A nanobody against a FabZ family dehydratase

The target was a 3-hydroxyacyl-ACP dehydratase of the FabZ family, from Pseudoalteromonas: MNIEYNQLIDRIIEHNSLDAIVCESEVPERAPIFEGHFPGNPIIPGVILIEMMAQAGGYIHMLSKNFEEMAYLATVRSAKFRSFVTPNQVLTIRSKIAHHGDGYLICKAKIYDATGAVVADSELMLKLQRFANEQMRSHIKNIALQAGWKGHDL

The starting nanobody was: QVQLVESGGGLAQAGGSLRLSCAASGRTDSIFRMAWFRQPPGKEREFVAAGVSNFVSTYYADSVKGRFTISRDNAKNTVYLQMNSLKPEDTAVYYCAARLGDDWDDPGDFRYWGQGTQVTVSS

In silico complex, binder last:
Amino acid sequence: MNIEYNQLIDRIIEHNSLDAIVCESEVPERAPIFEGHFPGNPIIPGVILIEMMAQAGGYIHMLSKNFEEMAYLATVRSAKFRSFVTPNQVLTIRSKIAHHGDGYLICKAKIYDATGAVVADSELMLKLQRFANEQMRSHIKNIALQAGWKGHDL
Amino acid sequence: QVQLVESGGGLAQAGGSLRLSCAASGRTDSIFRMAWFRQPPGKEREFVAAGVSNFVSTYYADSVKGRFTISRDNAKNTVYLQMNSLKPEDTAVYYCAARLGDDWDDPGDFRYWGQGTQVTVSS
């Protein structure tokens, strides 16, 4: 992951159209955020884990629809942080669409460590909206392509 | 329900190799994650290796990286652990474990476990 640029998903390893996604991300050894959170005890803030789960959930829809709309986090219905996430961990993120409403999604998500333990989980509402312009759409789409999306379900 | 049966354990000398097998039956198409754990004598069970999403991604404990390889044969519903360059510290009971993709309410533990297979590595 690149926390400074809010790019929290490194790889898309499985995508089931309008259903679910599996992503992977590596926590860096060093990042500016760890200098403040916390000195001598670097821990990923819980809000970064929420954003990671939101990005995974948003990809379920955006990949399926070839980025017709953006998905953005509108409501955190619930979030639980079960373990600290520290530098050099490799994370697996699962998300599924639990409900597809008129202009929104309810997504469930879980983050796992390498051992398969759940470190965080959430239920999020994502709103669907047109991209402000093609530059924004192309930027977000290119991030997904760099994460290994092939322009079709994996 | 999924059932898991390990085989291939036994005695090996240091520097030798063994290949463990985990035969899966039941709802095998619902499996999201397969893992190997081990329990050394007098110690707690510890993670060894895992495969996720039909083994698109694999993970290893630092103590086994470069020596052990997890793999899958989908036609046989079997997961393997190839153990090379064995050390006496690898002596343990090895367990295969599985998590299904529909276990969204599971708080984080693997639900399905095999009975275990003994690996003993002598100097």
């Amino acid at each position: 992951m690149n926390i400074e640029y809010n790019q929290l998903i490194d790889r898309i390893i499985e995508h089931n159209s309008l259903d679910a996604i599996v992503c992977e991300s590596e926590v860096p050894e060093r990042a500016p955020i760890f200098e403040g959170h916390f000195p001598g005890n670097p821990i990923i803030p819980g809000v970064i884990l929420i954003e990671m789960m939101a990005q995974a959930g948003g990809y379920i829809h955006m990949l399926s629809k070839n980025f017709e709309e953006m998905a953005y986090l509108a409501t955190v219905r619930s979030a639980k942080f079960r373990s600290f996430v520290t530098p050099n961990q490799v994370l697996t993120i699962r998300s599924k669409i639990a409900h597809h409403g008129d202009g929104y999604l309810i997504c469930k998500a879980k983050i796992y460590d390498a051992t398969g333990a759940v470190v965080a989980d959430s239920e999020l509402m994502l709103k669907l909206q047109r991209f402000a312009n093609e530059q924004m759409r192309s930027h977000i789409k290119n991030i997904a392509l760099q994460a290994g999306w092939k322009g079709h379900d994996l | 329900q999924v059932q898991l049966v390990e085989s291939g354990g036994g005695l090996a000398q240091a520097g030798g190799s063994l290949r463990l097998s985990c035969a899966a039956s039941g709802r095998t198409d619902s499996i999201f994650r397969m893992a190997w754990f081990r329990q050394p004598p007098g110690k707690e069970r510890e993670f060894v290796a895992a495969g996720v999403s039909n083994f698109v991604s694999t993970y290893y404990a630092d103590s086994v990286k470069g020596r052990f390889t997890i793999s899958r044969d989908n036609a046989k519903n079997t997961v393997y652990l190839q153990m090379n360059s064995l050390k006496p510290e690898d002596t343990a009971v090895y367990y295969c474990a599985a998590r299904l993709g529909d276990d969204w309410d599971d708080p984080g533990d693997f639900r399905y476990w095999g009975q275990g297979t003994q690996v003993t590595v002598s100097s």

Residues are numbered sequentially along each chain, not by an antibody scheme. All structures and binding outcomes here were predicted by computer, and none was measured.

The site was a face of target strands and the adjoining loop from Ala114 to Val118. The nanobody's CDR1 sat over target Val22, Thr92, Arg94 and Tyr112, and CDR2 reached Ile13, Glu14 and Glu24. CDR3 stretched from target Gly116 to the strands bearing Lys96, Lys108 and Lys110. Every swap was made in the nanobody, on the running best, which at first was the starting sequence.

1. With Arg33Tyr/Arg99Lys/Asp106Arg, predicted binding was essentially unchanged. In CDR1, Tyr33 gave up arginine's hydrogen bond to target Thr92 and bonded to the backbone of Ala114 and Gly116. In CDR3, Lys99 kept the bond to target Gly116 but lost contact with Tyr112, while Arg106 made a backbone bond to target Lys110. Gains and losses may have cancelled, and the swaps were not kept.

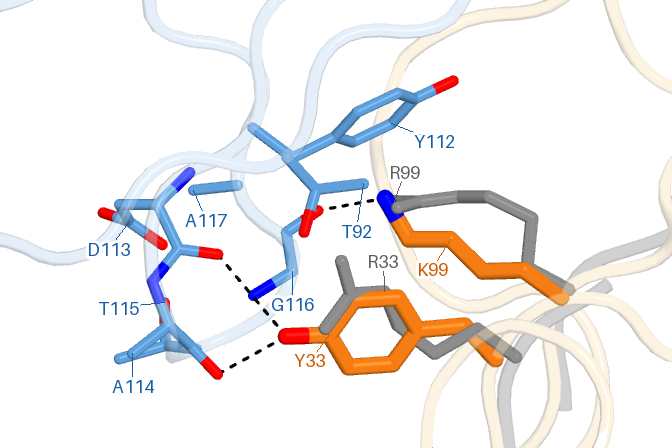
Arg33Tyr and Arg99Lys near target Thr92, Tyr112 and Gly116, with old side chains gray, new ones orange and target residues blue. Here and below, any dashes link polar atoms that lie close in one sampled model; only those that persist from model to model count as bonds in the text.

2. Phe32Tyr lowered predicted affinity. Phenylalanine had rested against target Val22, Arg94 and Tyr112, and tyrosine lost the last of these. Its hydroxyl found no hydrogen-bond partner and may have nudged the ring out of place. Phe32 stayed.

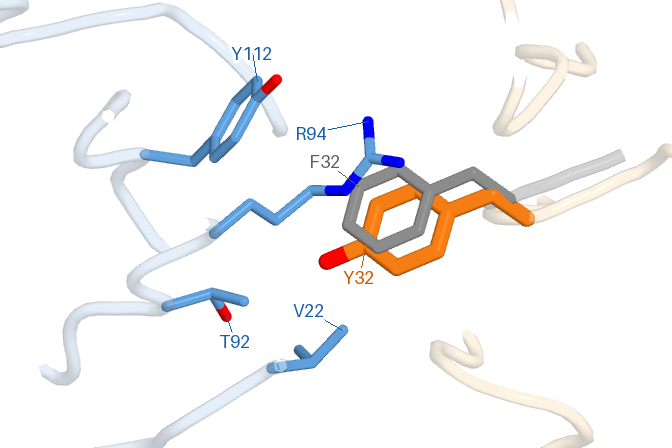
Phe32Tyr among target Val22, Thr92, Arg94 and Tyr112.

3. For Arg33Tyr/Val52Ala/Tyr59Trp, computed binding went down steeply, and the design was dropped. No reliable complex emerged, so the new contacts were unknown. In CDR2, Val52 had been peripheral, but Tyr59 had hydrogen-bonded to target Glu24 and Thr92. Losing its hydroxyl was a plausible cause, though not an isolated one.

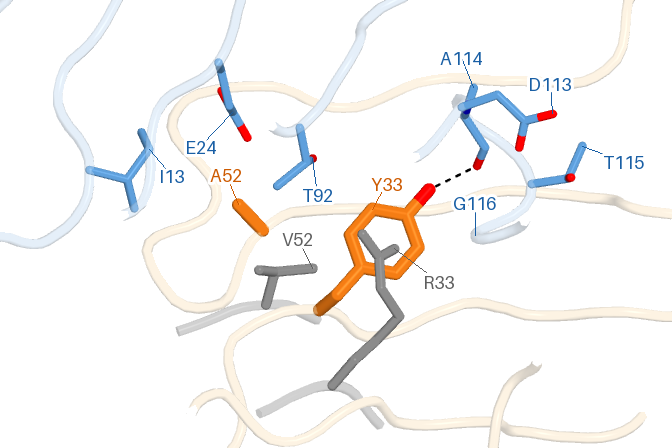
Arg33Tyr and Val52Ala near target Ile13, Thr92 and Gly116.

4. Ser53Thr/Gly108Asp made predicted affinity much lower, and neither swap was kept. Thr53 in CDR2 still touched target Ile13 and Glu14 but lost serine's hydrogen bond to Glu14. Gly108 in CDR3 had skimmed the target loop, where aspartate found no lasting partner. Either the missing bond or the loss of glycine's flexibility could have been responsible.

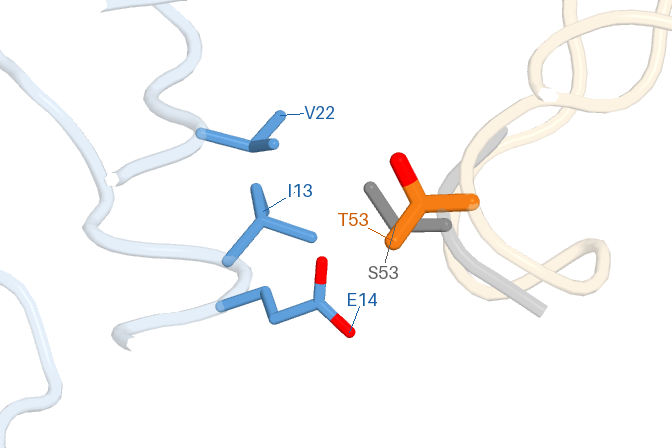
Ser53Thr beside target Ile13, Glu14 and Val22.

5. Arg99Met raised predicted affinity. Arginine had leaned on target Tyr112 and bonded to the Gly116 backbone. Methionine gave up the bond but lay against both residues, suggesting that close contact from a long, flexible chain suited this spot. Elsewhere, the binder's Phe32 gained contact with target Thr92, and its Phe110 eased away from Gly116. This design became the running best.

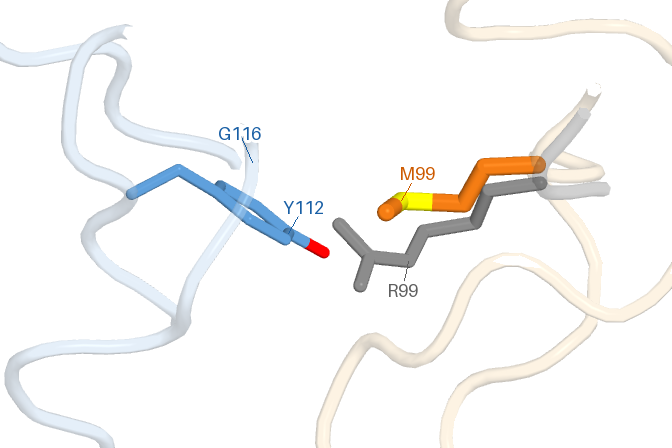
Arg99Met against target Tyr112 and Gly116.

6. With Phe32Met/Asp102Gln/Asp103Phe, predicted binding was greatly reduced. The design could not be placed reliably and was discarded. The two CDR3 aspartates had only grazed target Arg94 and Lys110, whereas Phe32 had been well seated. Removing that ring may have hurt, as may removing negative charge near basic target residues.

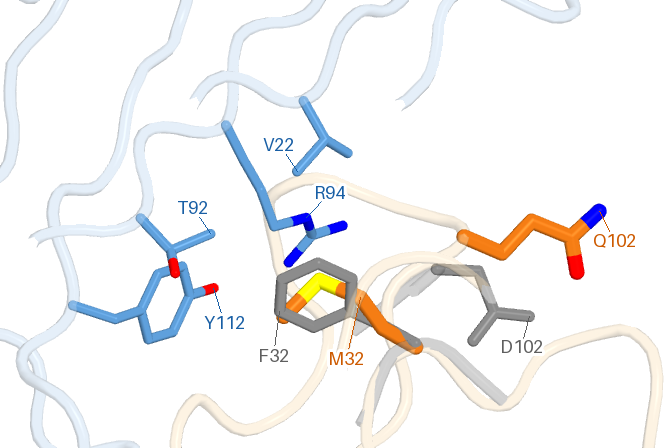
Phe32Met and Asp102Gln, laid onto the earlier design's pose, near target Val22, Arg94 and Tyr112.

7. Computed binding went far down for Phe32Leu/Met99Glu/Asp102Asn, which also lacked a trustworthy pose and was set aside. The swaps removed the ring at 32, neutralised an aspartate near target Arg94, and put a carboxylate where methionine had met Tyr112 and Gly116. Their effects could not be separated.

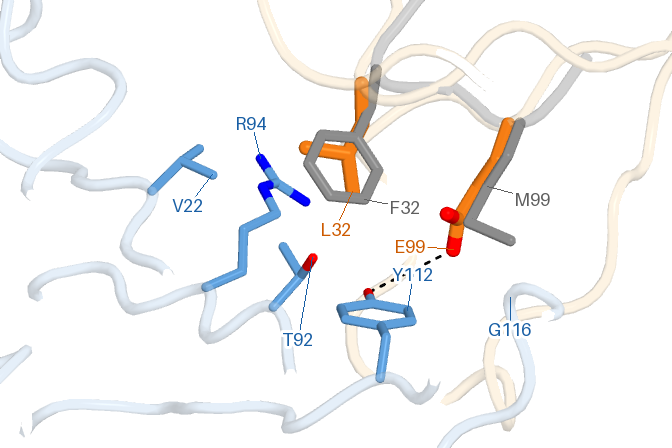
Phe32Leu and Met99Glu near target Arg94, Tyr112 and Gly116.

8. Val56Ala/Met99Ile/Trp104Phe reduced predicted binding. Ala56 in CDR2 scarcely reached target Ile13, and the branched Ile99 largely lost methionine's hold on Tyr112 and Gly116. Phe104 in CDR3 preserved tryptophan's contacts along target Arg94 to Lys96 and Lys108 to Lys110. That pointed toward lost reach at 56 and 99, without clearing the smaller ring. The running best stood.

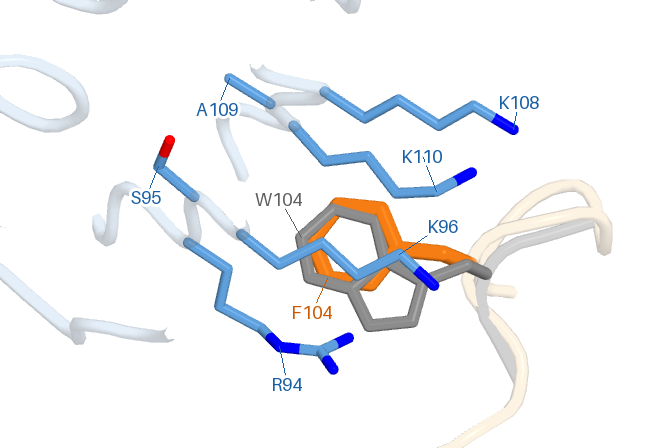
Trp104Phe over target Arg94, Lys96, Lys108 and Lys110.

9. Phe110Ser left predicted affinity about level and was not adopted. This CDR3 ring had only brushed target Thr115 and Gly116, and serine made no persistent contact, so the ring seemed dispensable. Around it, the binder's Pro107 gained a backbone bond to target Arg82, while Trp104 lost its hold on target Lys110.

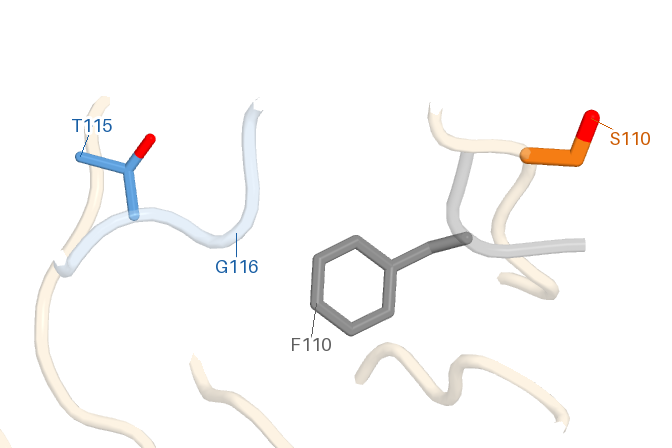
Phe110Ser near target Thr115 and Gly116.

10. With Tyr59Val/Pro107Leu, predicted affinity fell sharply, and no dependable pose remained. Valine could supply neither tyrosine's bonds to target Glu24 and Thr92 nor, presumably, its reach to Val90 and Ala114. Pro107 had made little contact but may have helped shape CDR3. Both original residues stayed.

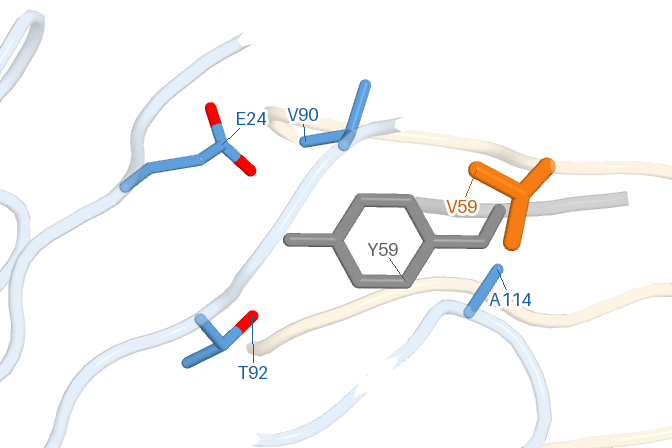
Tyr59Val near target Glu24, Val90, Thr92 and Ala114.

11. Phe32Tyr/Ser57Lys/Tyr59His greatly reduced predicted binding and was dropped, its pose too uncertain to read. Tyr32 had already been unfavorable alone. The two CDR2 swaps also replaced both hydroxyls that had bonded to target Glu24. A lysine might seem a natural partner for that glutamate, but it did not rescue this combination.

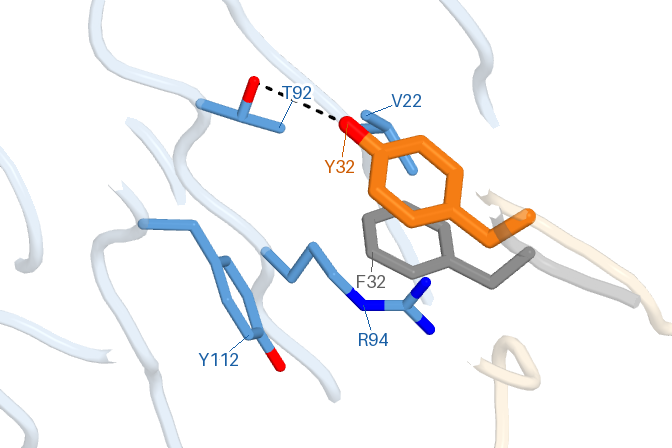
Phe32Tyr near target Val22, Thr92, Arg94 and Tyr112.

12. Predicted affinity was far lower with Phe32Met/Ser53Gly. Met32 retained target Arg94 and Tyr112 but let go of Val22 and Thr92. Gly53, having no side chain, lost Glu14 and hardly met Ile13. Two parts of the interface thinned together, so neither swap could be singled out, and neither was kept.

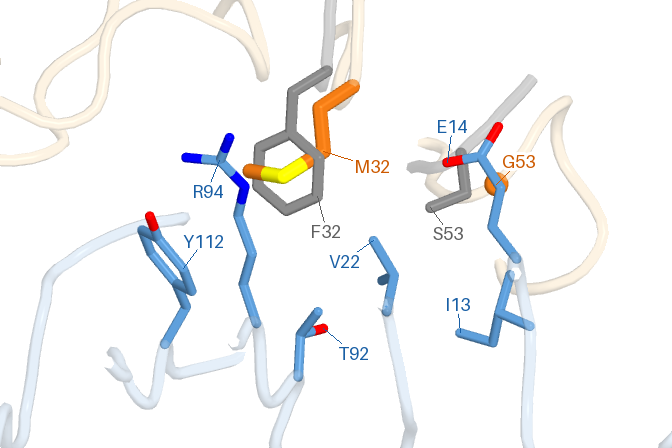
Phe32Met and Ser53Gly near target Ile13, Glu14, Val22 and Tyr112.

13. Arg33Asn/Val52His/Ser53Ala sent computed binding steeply down and was discarded. His52 gained hydrogen bonds to target Thr92 and the backbone of Ala114 and Gly116, while Asn33 bonded only to Gly116. Ala53 left target Ile13 and Glu14 for Val22, and Trp104 lost its backbone bond to target Lys110. The new bonds apparently did not make up for the established ones.

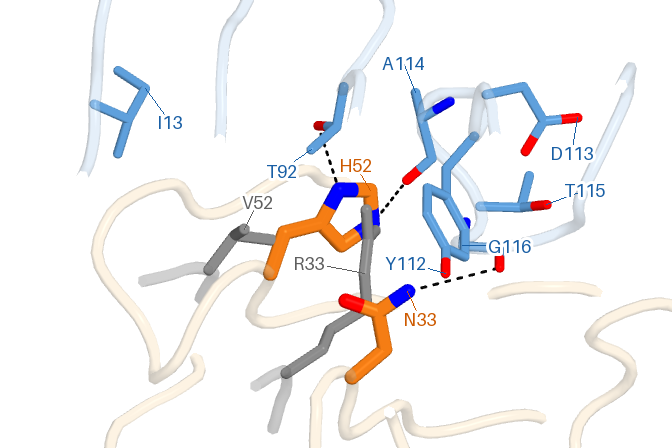
Val52His and Arg33Asn near target Thr92, Ala114 and Gly116.

14. With Phe32Trp/Gly108Asn, predicted affinity rose. Trp32 covered target Thr92, Arg94 and Tyr112, though no longer Val22, and Asn108 had no stable partner. The binder's Asp109 gained a salt bridge to target Lys110 and contact with Tyr112, while Arg33 lost its Thr92 bond. The broader ring or a resettled CDR3 might explain the gain. Both swaps joined Met99 in the running best.

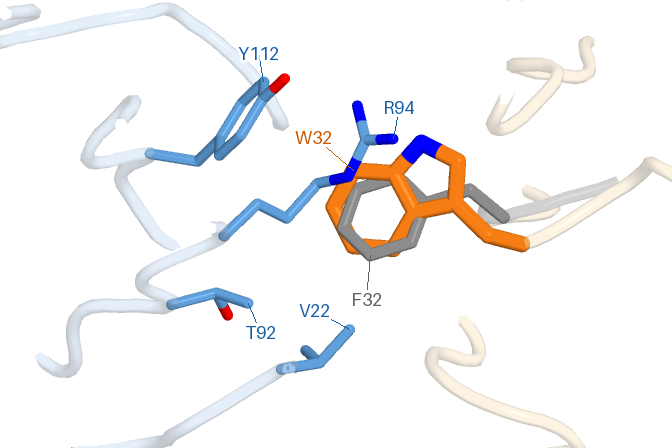
Phe32Trp among target Val22, Thr92, Arg94 and Tyr112.

15. Phe110Lys produced no real change in computed binding and was not kept. Like serine before it, lysine held no regular contact with the target. The binder's Asp109 gained a salt bridge to target Arg94, while Met99 slipped off Gly116 and Trp104 lost its backbone bond. The position again looked tolerant.

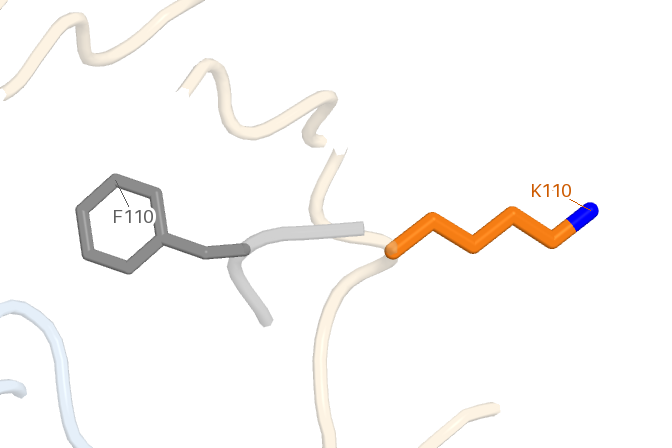
Phe110Lys, with the old binder laid onto the new pose and no target residue close enough to draw.

16. For Arg33Glu/Ser57Trp, predicted binding was severely reduced, and no credible complex formed. Arg33 had been bonding to the backbone of target Asp113 and Ala114, and glutamate cannot donate hydrogen bonds as arginine does. Trp57 put a bulky ring where a small hydroxyl had met target Glu24. Either could have been costly, and both were dropped.

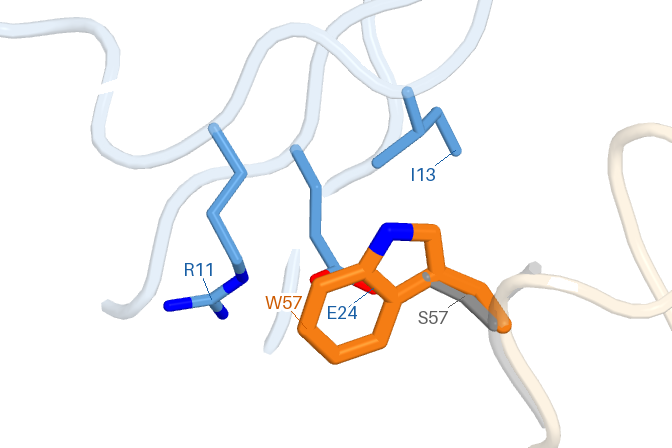
Ser57Trp, laid onto the earlier design's pose, near target Arg11, Ile13 and Glu24.

17. Arg33Tyr/Met99Lys/Phe110Lys improved predicted binding. Tyr33 lay along the target loop and bonded to the backbone of Ala114, Thr115 and Gly116. Lys99 combined methionine's contacts at target Tyr112 and Gly116 with a bond to the Gly116 backbone, and the binder's Phe37 and Arg111 both reached Thr115. The lysine at binder position 110, neutral alone, still had no lasting partner. Tyr33 and Lys99 had brought no net gain in the first design, where Lys99 missed Tyr112, so context probably mattered. All three swaps entered the running best.

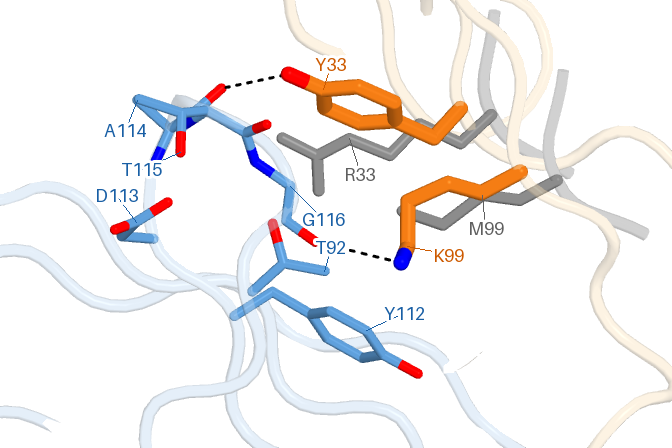
Arg33Tyr and Met99Lys beside target Tyr112, Ala114, Thr115 and Gly116.

18. With Val56Ile, predicted affinity stayed about the same. Both side chains rested against target Ile13, and the extra carbon found no new partner. Val56 was retained.

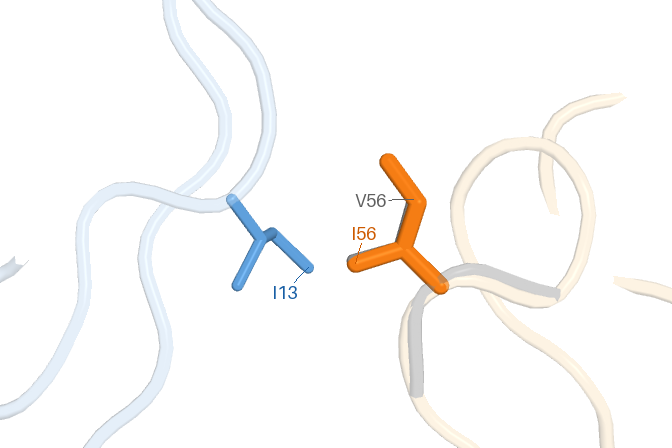
Val56Ile beside target Ile13.

The best design overall was the seventeenth, which carried Phe32Trp/Arg33Tyr/Arg99Lys/Gly108Asn/Phe110Lys relative to the start. Its modelled interface was confident, and its predicted affinity was far higher than the starting nanobody's.

Its sequence was: QVQLVESGGGLAQAGGSLRLSCAASGRTDSIWYMAWFRQPPGKEREFVAAGVSNFVSTYYADSVKGRFTISRDNAKNTVYLQMNSLKPEDTAVYYCAAKLGDDWDDPNDKRYWGQGTQVTVSS

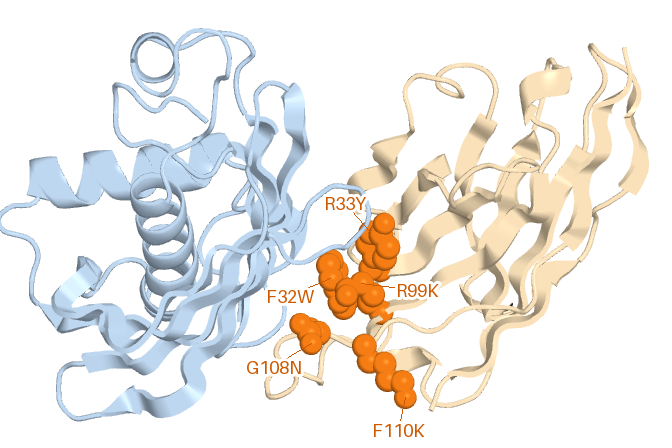
The whole final complex, with the target pale blue, the binder pale orange and the side chains that differ from the start as orange spheres.

What did this target want from a binder? At binder position 32, the predictions favored an aromatic ring without a hydroxyl, tryptophan or phenylalanine, over target Arg94 and Tyr112. Along the target loop from Ala114 to Gly116, they favored side chains that could both lie close and bond to the backbone, as Tyr33 and Lys99 did together. A long, unbranched chain suited position 99, where methionine gave the only gain traced to a single swap.

In CDR2, the predictions favored keeping the hydroxyls of Ser53, Ser57 and Tyr59 facing target Glu14, Glu24 and Thr92, with valine or isoleucine at 56 against Ile13. In CDR3, the best design kept Trp104 across the strands, and Asp105 and Asp109 paired with target Lys108 and Lys110. Binder position 110 accepted quite different side chains.

The swaps to avoid, by these predictions, were tyrosine or an aliphatic residue at 32, glutamate at 33 or 99, and any replacement of the three CDR2 hydroxyl residues. Apart from Phe32Tyr, those warnings came from swaps made in combination, so they remained inferences.